Client: What surface of the target does this binder cover?

Consultant: It covers a patch of the ribosomal silencing factor RsfS, from Bacillota, where hydrophobic and charged side chains from several strands lie beside a loop and a helical stretch. The binder is a helical minibinder of 94 residues. All structures and binding effects here are computed, not measured.

Client: The target sequence is: MSSKSIEMAHKIANWIEEKKGQNIQILDISELSTLADYFVLASGSSNTQVQSIADFIEEKSAEYKFSLLRKEGYQTGQWILLDYSEVIVHIFQQEEREFYKLEHLWQDAKNIEYPQV

The starting binder is: HPNDTPADRRHRREIARLKRAVKQAVFQLPKFLRGNPTIEEVKELLDILFDLKAQLEALLAAAKNPDIRREIRKALEDVNKIRKGAKELLAELQ

What happens with K74Q?

Consultant: Binder Lys74, in helix 3, hydrogen-bonds to the backbone of target Ser30 and rests against Ser33 and Thr34. The change is expected to reduce affinity sharply. The candidate has no reliable pose, so its contacts are unknown. Lysine's reach and charge may be needed to hold this loop.

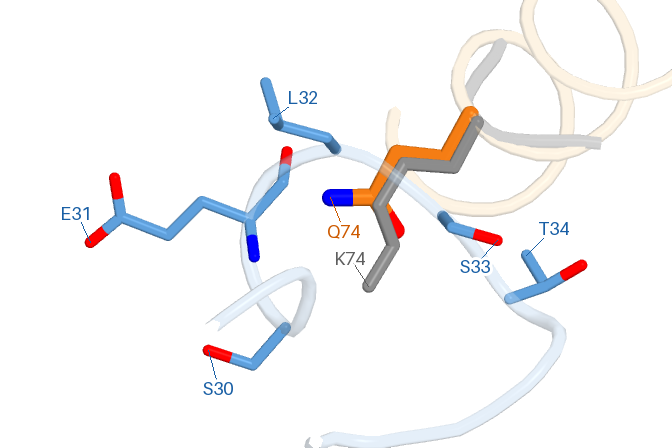
K74Q is shown near target Ser30, Ser33 and Thr34, with the old side chain gray, the new one orange and target residues blue. Each close-up shows one of several predicted models, with close polar atoms joined by dashes; the description keeps to bonds found in a majority of the models.

Client: And F27K, in helix 1?

Consultant: Binder Phe27 lies against target Arg70, Leu81, Asp83 and Ile88. Lysine here is expected to reduce affinity greatly, and no trustworthy placement emerges. It probably cannot replace the ring's cover of Leu81 and Ile88, and Arg70 may repel it.

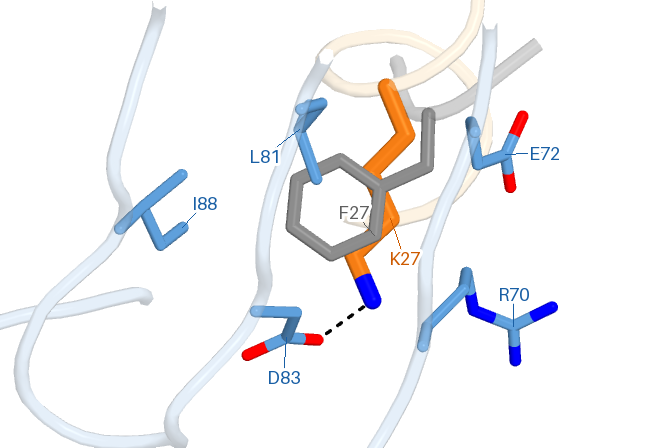
F27K is shown with target Arg70, Leu81, Asp83 and Ile88.

Client: What about P30V?

Consultant: Binder Pro30, in helix 1, touches target Trp79 and Leu81. Valine is expected to enhance affinity, so this candidate becomes the working design. Val30 meets Trp79 and Leu102, while salt bridges form from binder Arg34 to target Glu72 and from binder Glu92 to target Lys101. Some contacts go, including binder Leu29 against Trp79. Valine plausibly keeps the site hydrophobic while restoring the backbone hydrogen bond that proline denies a helix.

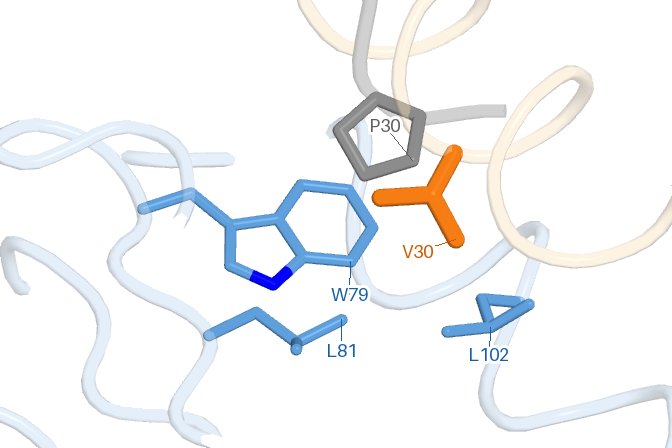
P30V is shown near target Trp79, Leu81 and Leu102, with the old binder laid onto the new pose.

Client: How does A75K fare on that background?

Consultant: Binder Ala75, in helix 3, only grazes target Thr34. The change is expected to reduce affinity severely, leaving no dependable pose. A long, charged side chain may not fit so near the loop.

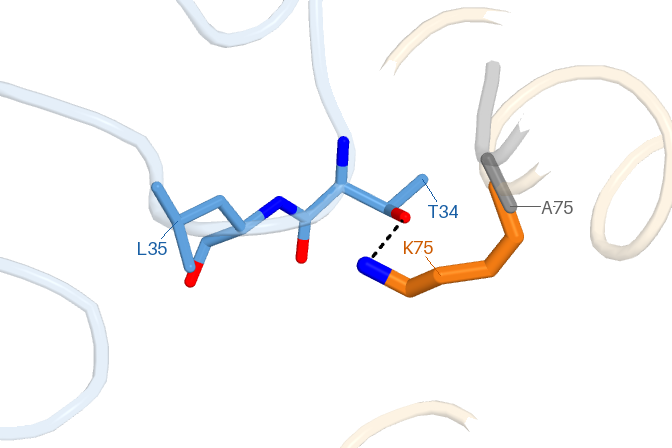
A75K is shown beside target Thr34 and Leu35.

Client: What does R34V do?

Consultant: Binder Arg34, in helix 1, leans on target Trp79 and Glu72 and forms a salt bridge with the latter. Predicted affinity stays about level, and the working design keeps arginine. Val34 still touches Trp79, and binder Lys31 now meets Glu72, perhaps offsetting the lost bridge.

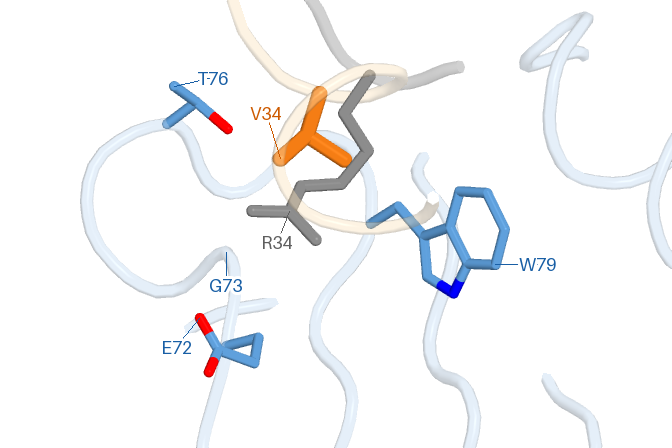
R34V is shown with target Glu72 and Trp79.

Client: And K23I?

Consultant: Binder Lys23, in helix 1, lies along target Leu35 and makes a salt bridge with Asp83. Isoleucine is expected to reduce affinity by a wide margin, and the binder cannot be placed with confidence. A hydrophobic side chain could suit Leu35, so the missing charge pair is a likely cause.

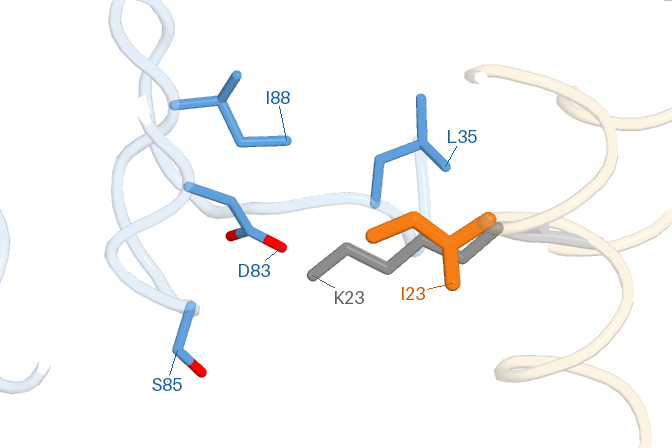
K23I is laid onto the earlier pose, near target Leu35 and Asp83.

Client: What comes of H11N?

Consultant: Binder His11, in helix 1, has no lasting contact with the target. Affinity is expected to remain much the same, and the change is not kept. Asn11 finds no partner either, which fits a position outside the interface.

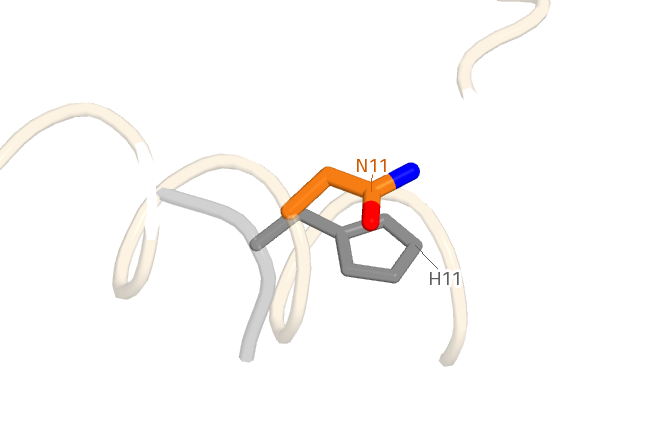
H11N is shown with no target residue close enough to draw.

Client: How about G85I?

Consultant: Binder Gly85, in helix 3, just brushes target Leu105. The candidate's predicted affinity is about unchanged, so glycine stays. Ile85 reaches Leu102 and Leu105, but binder Val30 loses Leu102 and binder Gln24 loses a hydrogen bond to target Arg70. The gains and losses may cancel.

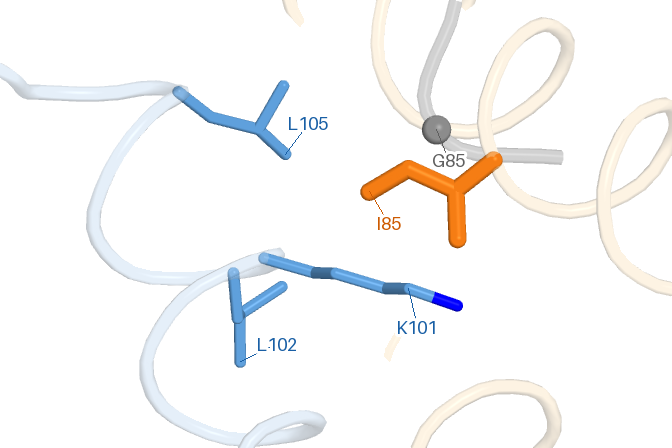
G85I is shown with target Lys101, Leu102 and Leu105.

Client: And E77N?

Consultant: Binder Glu77, in helix 3, makes no persistent target contact. Asparagine is expected to enhance affinity greatly, and it joins P30V in the working design. Asn77 hydrogen-bonds to the backbone of target Leu32. Binder Lys74 also settles against Leu32 and Ser33, and binder Lys81 bonds to the backbone of target Leu105, although the Gln24 bond to target Arg70 goes. An amide can donate a hydrogen bond where a charged carboxylate cannot, which may seat helix 3 better on the loop.

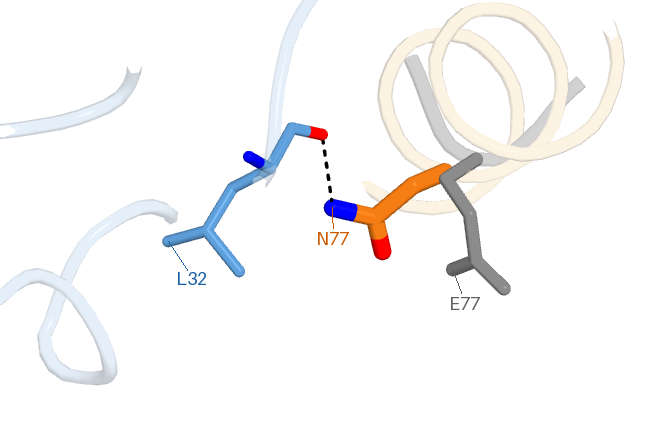
E77N is shown beside target Leu32.

Client: What happens with L33V?

Consultant: Binder Leu33, in helix 1, sits against target Trp79, Lys101 and Leu102. This change is expected to reduce affinity, so leucine remains. Val33 touches Glu98, Lys101 and Leu102 but no longer Trp79, suggesting that it is too short to reach the ring.

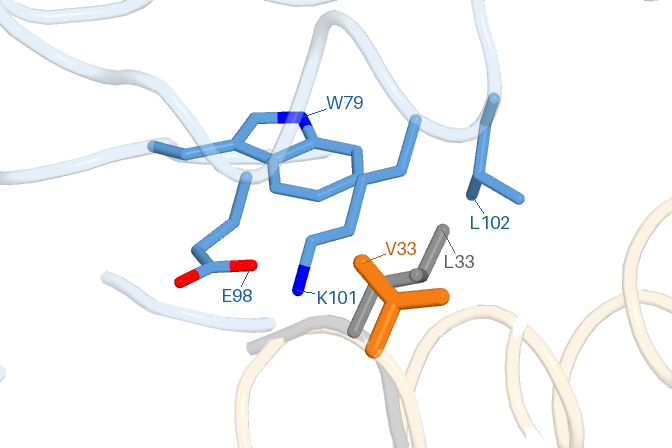
L33V is shown with target Trp79, Glu98, Lys101 and Leu102.

Client: What about V26Y?

Consultant: Binder Val26, in helix 1, contacts target Leu35. Tyrosine is expected to enhance affinity and is carried into the working design. It keeps Leu35, adds Phe39, Leu102 and Trp106, and hydrogen-bonds to His90. Elsewhere, binder Lys23 bonds to the Leu35 backbone and binder Gln24 regains Arg70, while binder Phe27 and Ile82 lose target Ile88 and Trp106, respectively. The ring probably fills a hydrophobic hollow, with a polar partner for its hydroxyl.

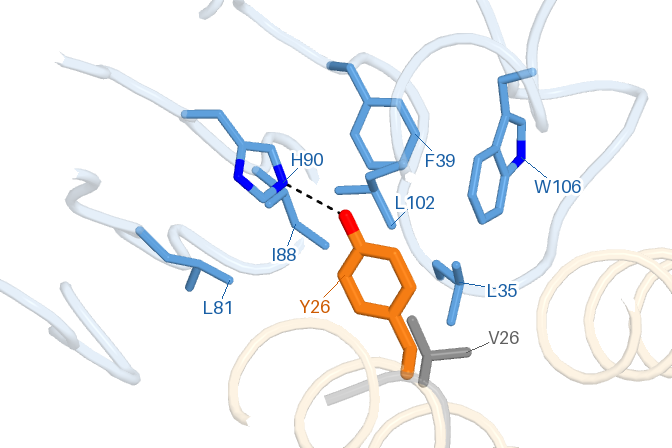
V26Y is shown among target Leu35, Phe39, His90, Leu102 and Trp106.

Client: How does L33R compare?

Consultant: Binder Leu33 still touches target Trp79, Lys101 and Leu102. Arginine is expected to leave affinity roughly as it is, and is not adopted. It holds Trp79 and gains a salt bridge with Glu98, but loses Leu102 and puts positive charge near Lys101. Those effects may balance.

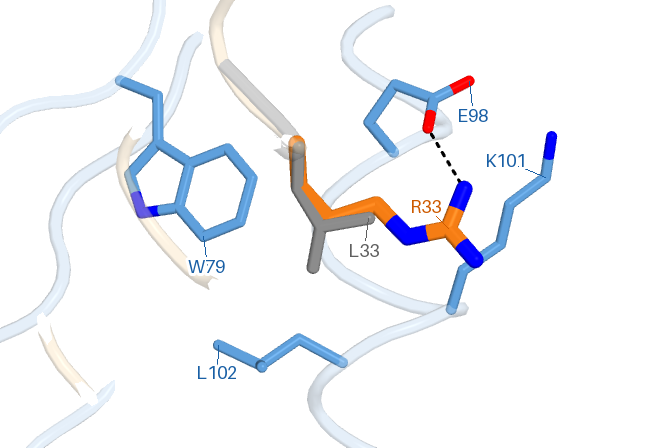
L33R is shown with target Trp79, Glu98, Lys101 and Leu102.

Client: And F50Y?

Consultant: Binder Phe50, in helix 2, has no stable contact with RsfS. Expected affinity hardly moves, and phenylalanine stays. Tyr50 also makes none, so its hydroxyl presumably has nothing on the target to engage.

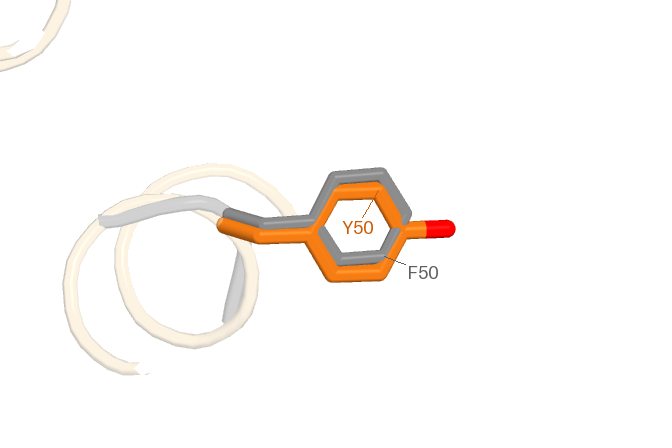
F50Y is shown with no target residue within drawing range.

Client: What does E88T do?

Consultant: Binder Glu88, in helix 3, hydrogen-bonds to target His104. The candidate is predicted to bind about as well as the working design, which is retained. Thr88 has no steady partner, suggesting that the bond contributes little.

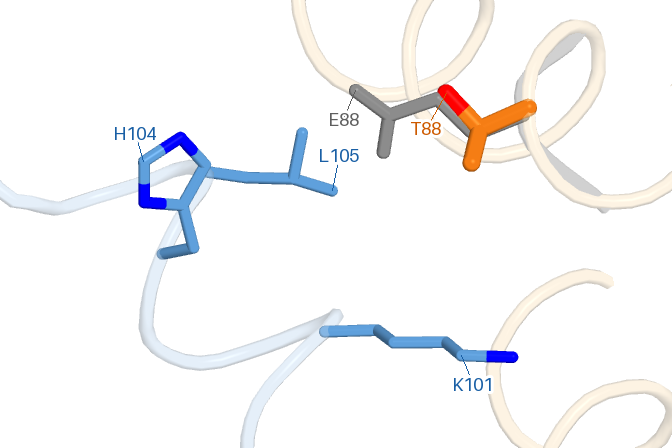
E88T is shown near target Lys101, His104 and Leu105.

Client: How about E92R?

Consultant: Binder Glu92, in helix 3, forms a salt bridge with target Lys101 but sits near the negative Glu98. Reversing the charge has no clear effect on predicted affinity, so glutamate stays. Arg92 escapes the repulsion from Glu98, yet loses the bridge and lies near the positive Lys101. This mixed patch seems to prefer neither charge.

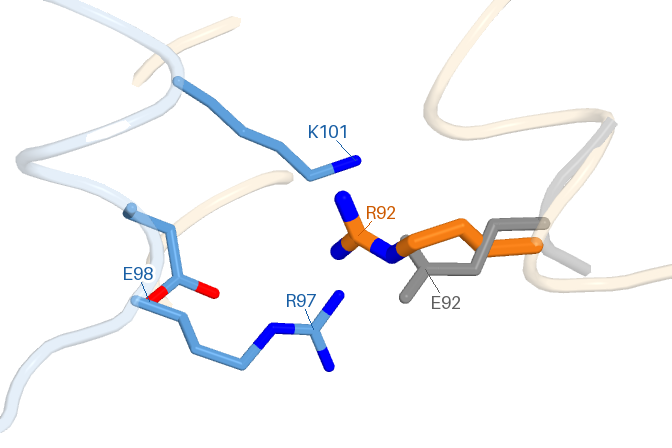
E92R is shown near target Arg97, Glu98 and Lys101.

Client: And L33M?

Consultant: Binder Leu33 again starts against target Trp79, Lys101 and Leu102. Methionine is expected to preserve affinity, and the working design keeps leucine. Met33 holds Trp79 and Lys101 without Leu102, while binder Lys84 gains a hydrogen bond to target His104. Taken with valine and arginine, this suggests that reaching Trp79 is what matters here.

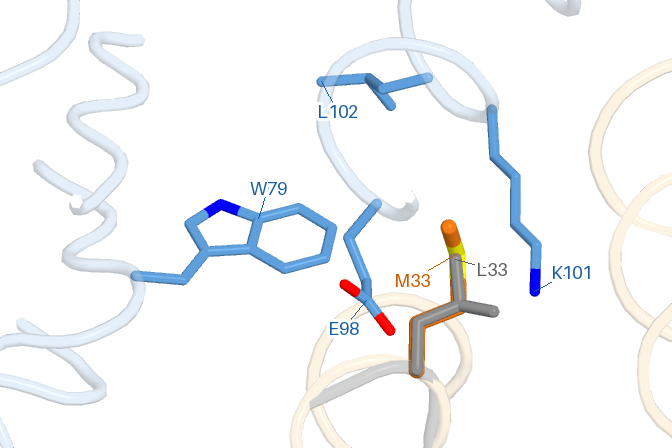
L33M is shown with target Trp79, Glu98, Lys101 and Leu102.

Client: Which candidate ranks highest overall?

Consultant: The one combining P30V, E77N and V26Y. Together they are expected to enhance affinity greatly over the start, and the interface is predicted with confidence. Its sequence is: HPNDTPADRRHRREIARLKRAVKQAYFQLVKFLRGNPTIEEVKELLDILFDLKAQLEALLAAAKNPDIRREIRKALNDVNKIRKGAKELLAELQ

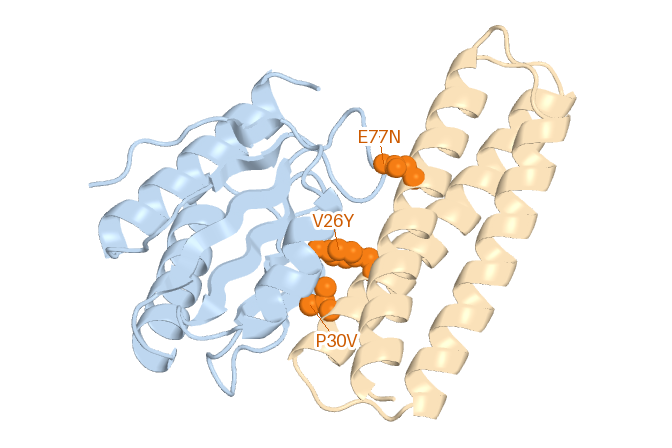
The whole final complex is shown with the target pale blue, the binder pale orange and the side chains changed by V26Y, P30V and E77N as orange spheres.

Client: So what does this target want from a binder?

Consultant: The predictions favor a hydrophobic face on binder helix 1. That means tyrosine at 26 to reach target Phe39, Trp106 and His90, phenylalanine at 27 over Leu81, valine at 30 against Trp79 and Leu102, and a side chain at 33 long enough to touch Trp79. Beside that face, binder Lys23 pairs with target Asp83.

On helix 3, they favor polar side chains that hydrogen-bond to the target loop from Ser30 to Thr34: binder Lys74, Asn77 and Asp78, though no candidate varies Asp78.

They disfavor glutamine at binder position 74, isoleucine at 23, lysine at 27 or 75, and valine at 33. The changes at 11, 34, 50, 85, 88 and 92 make little predicted difference, so a contact gained or lost does not by itself decide how a candidate fares.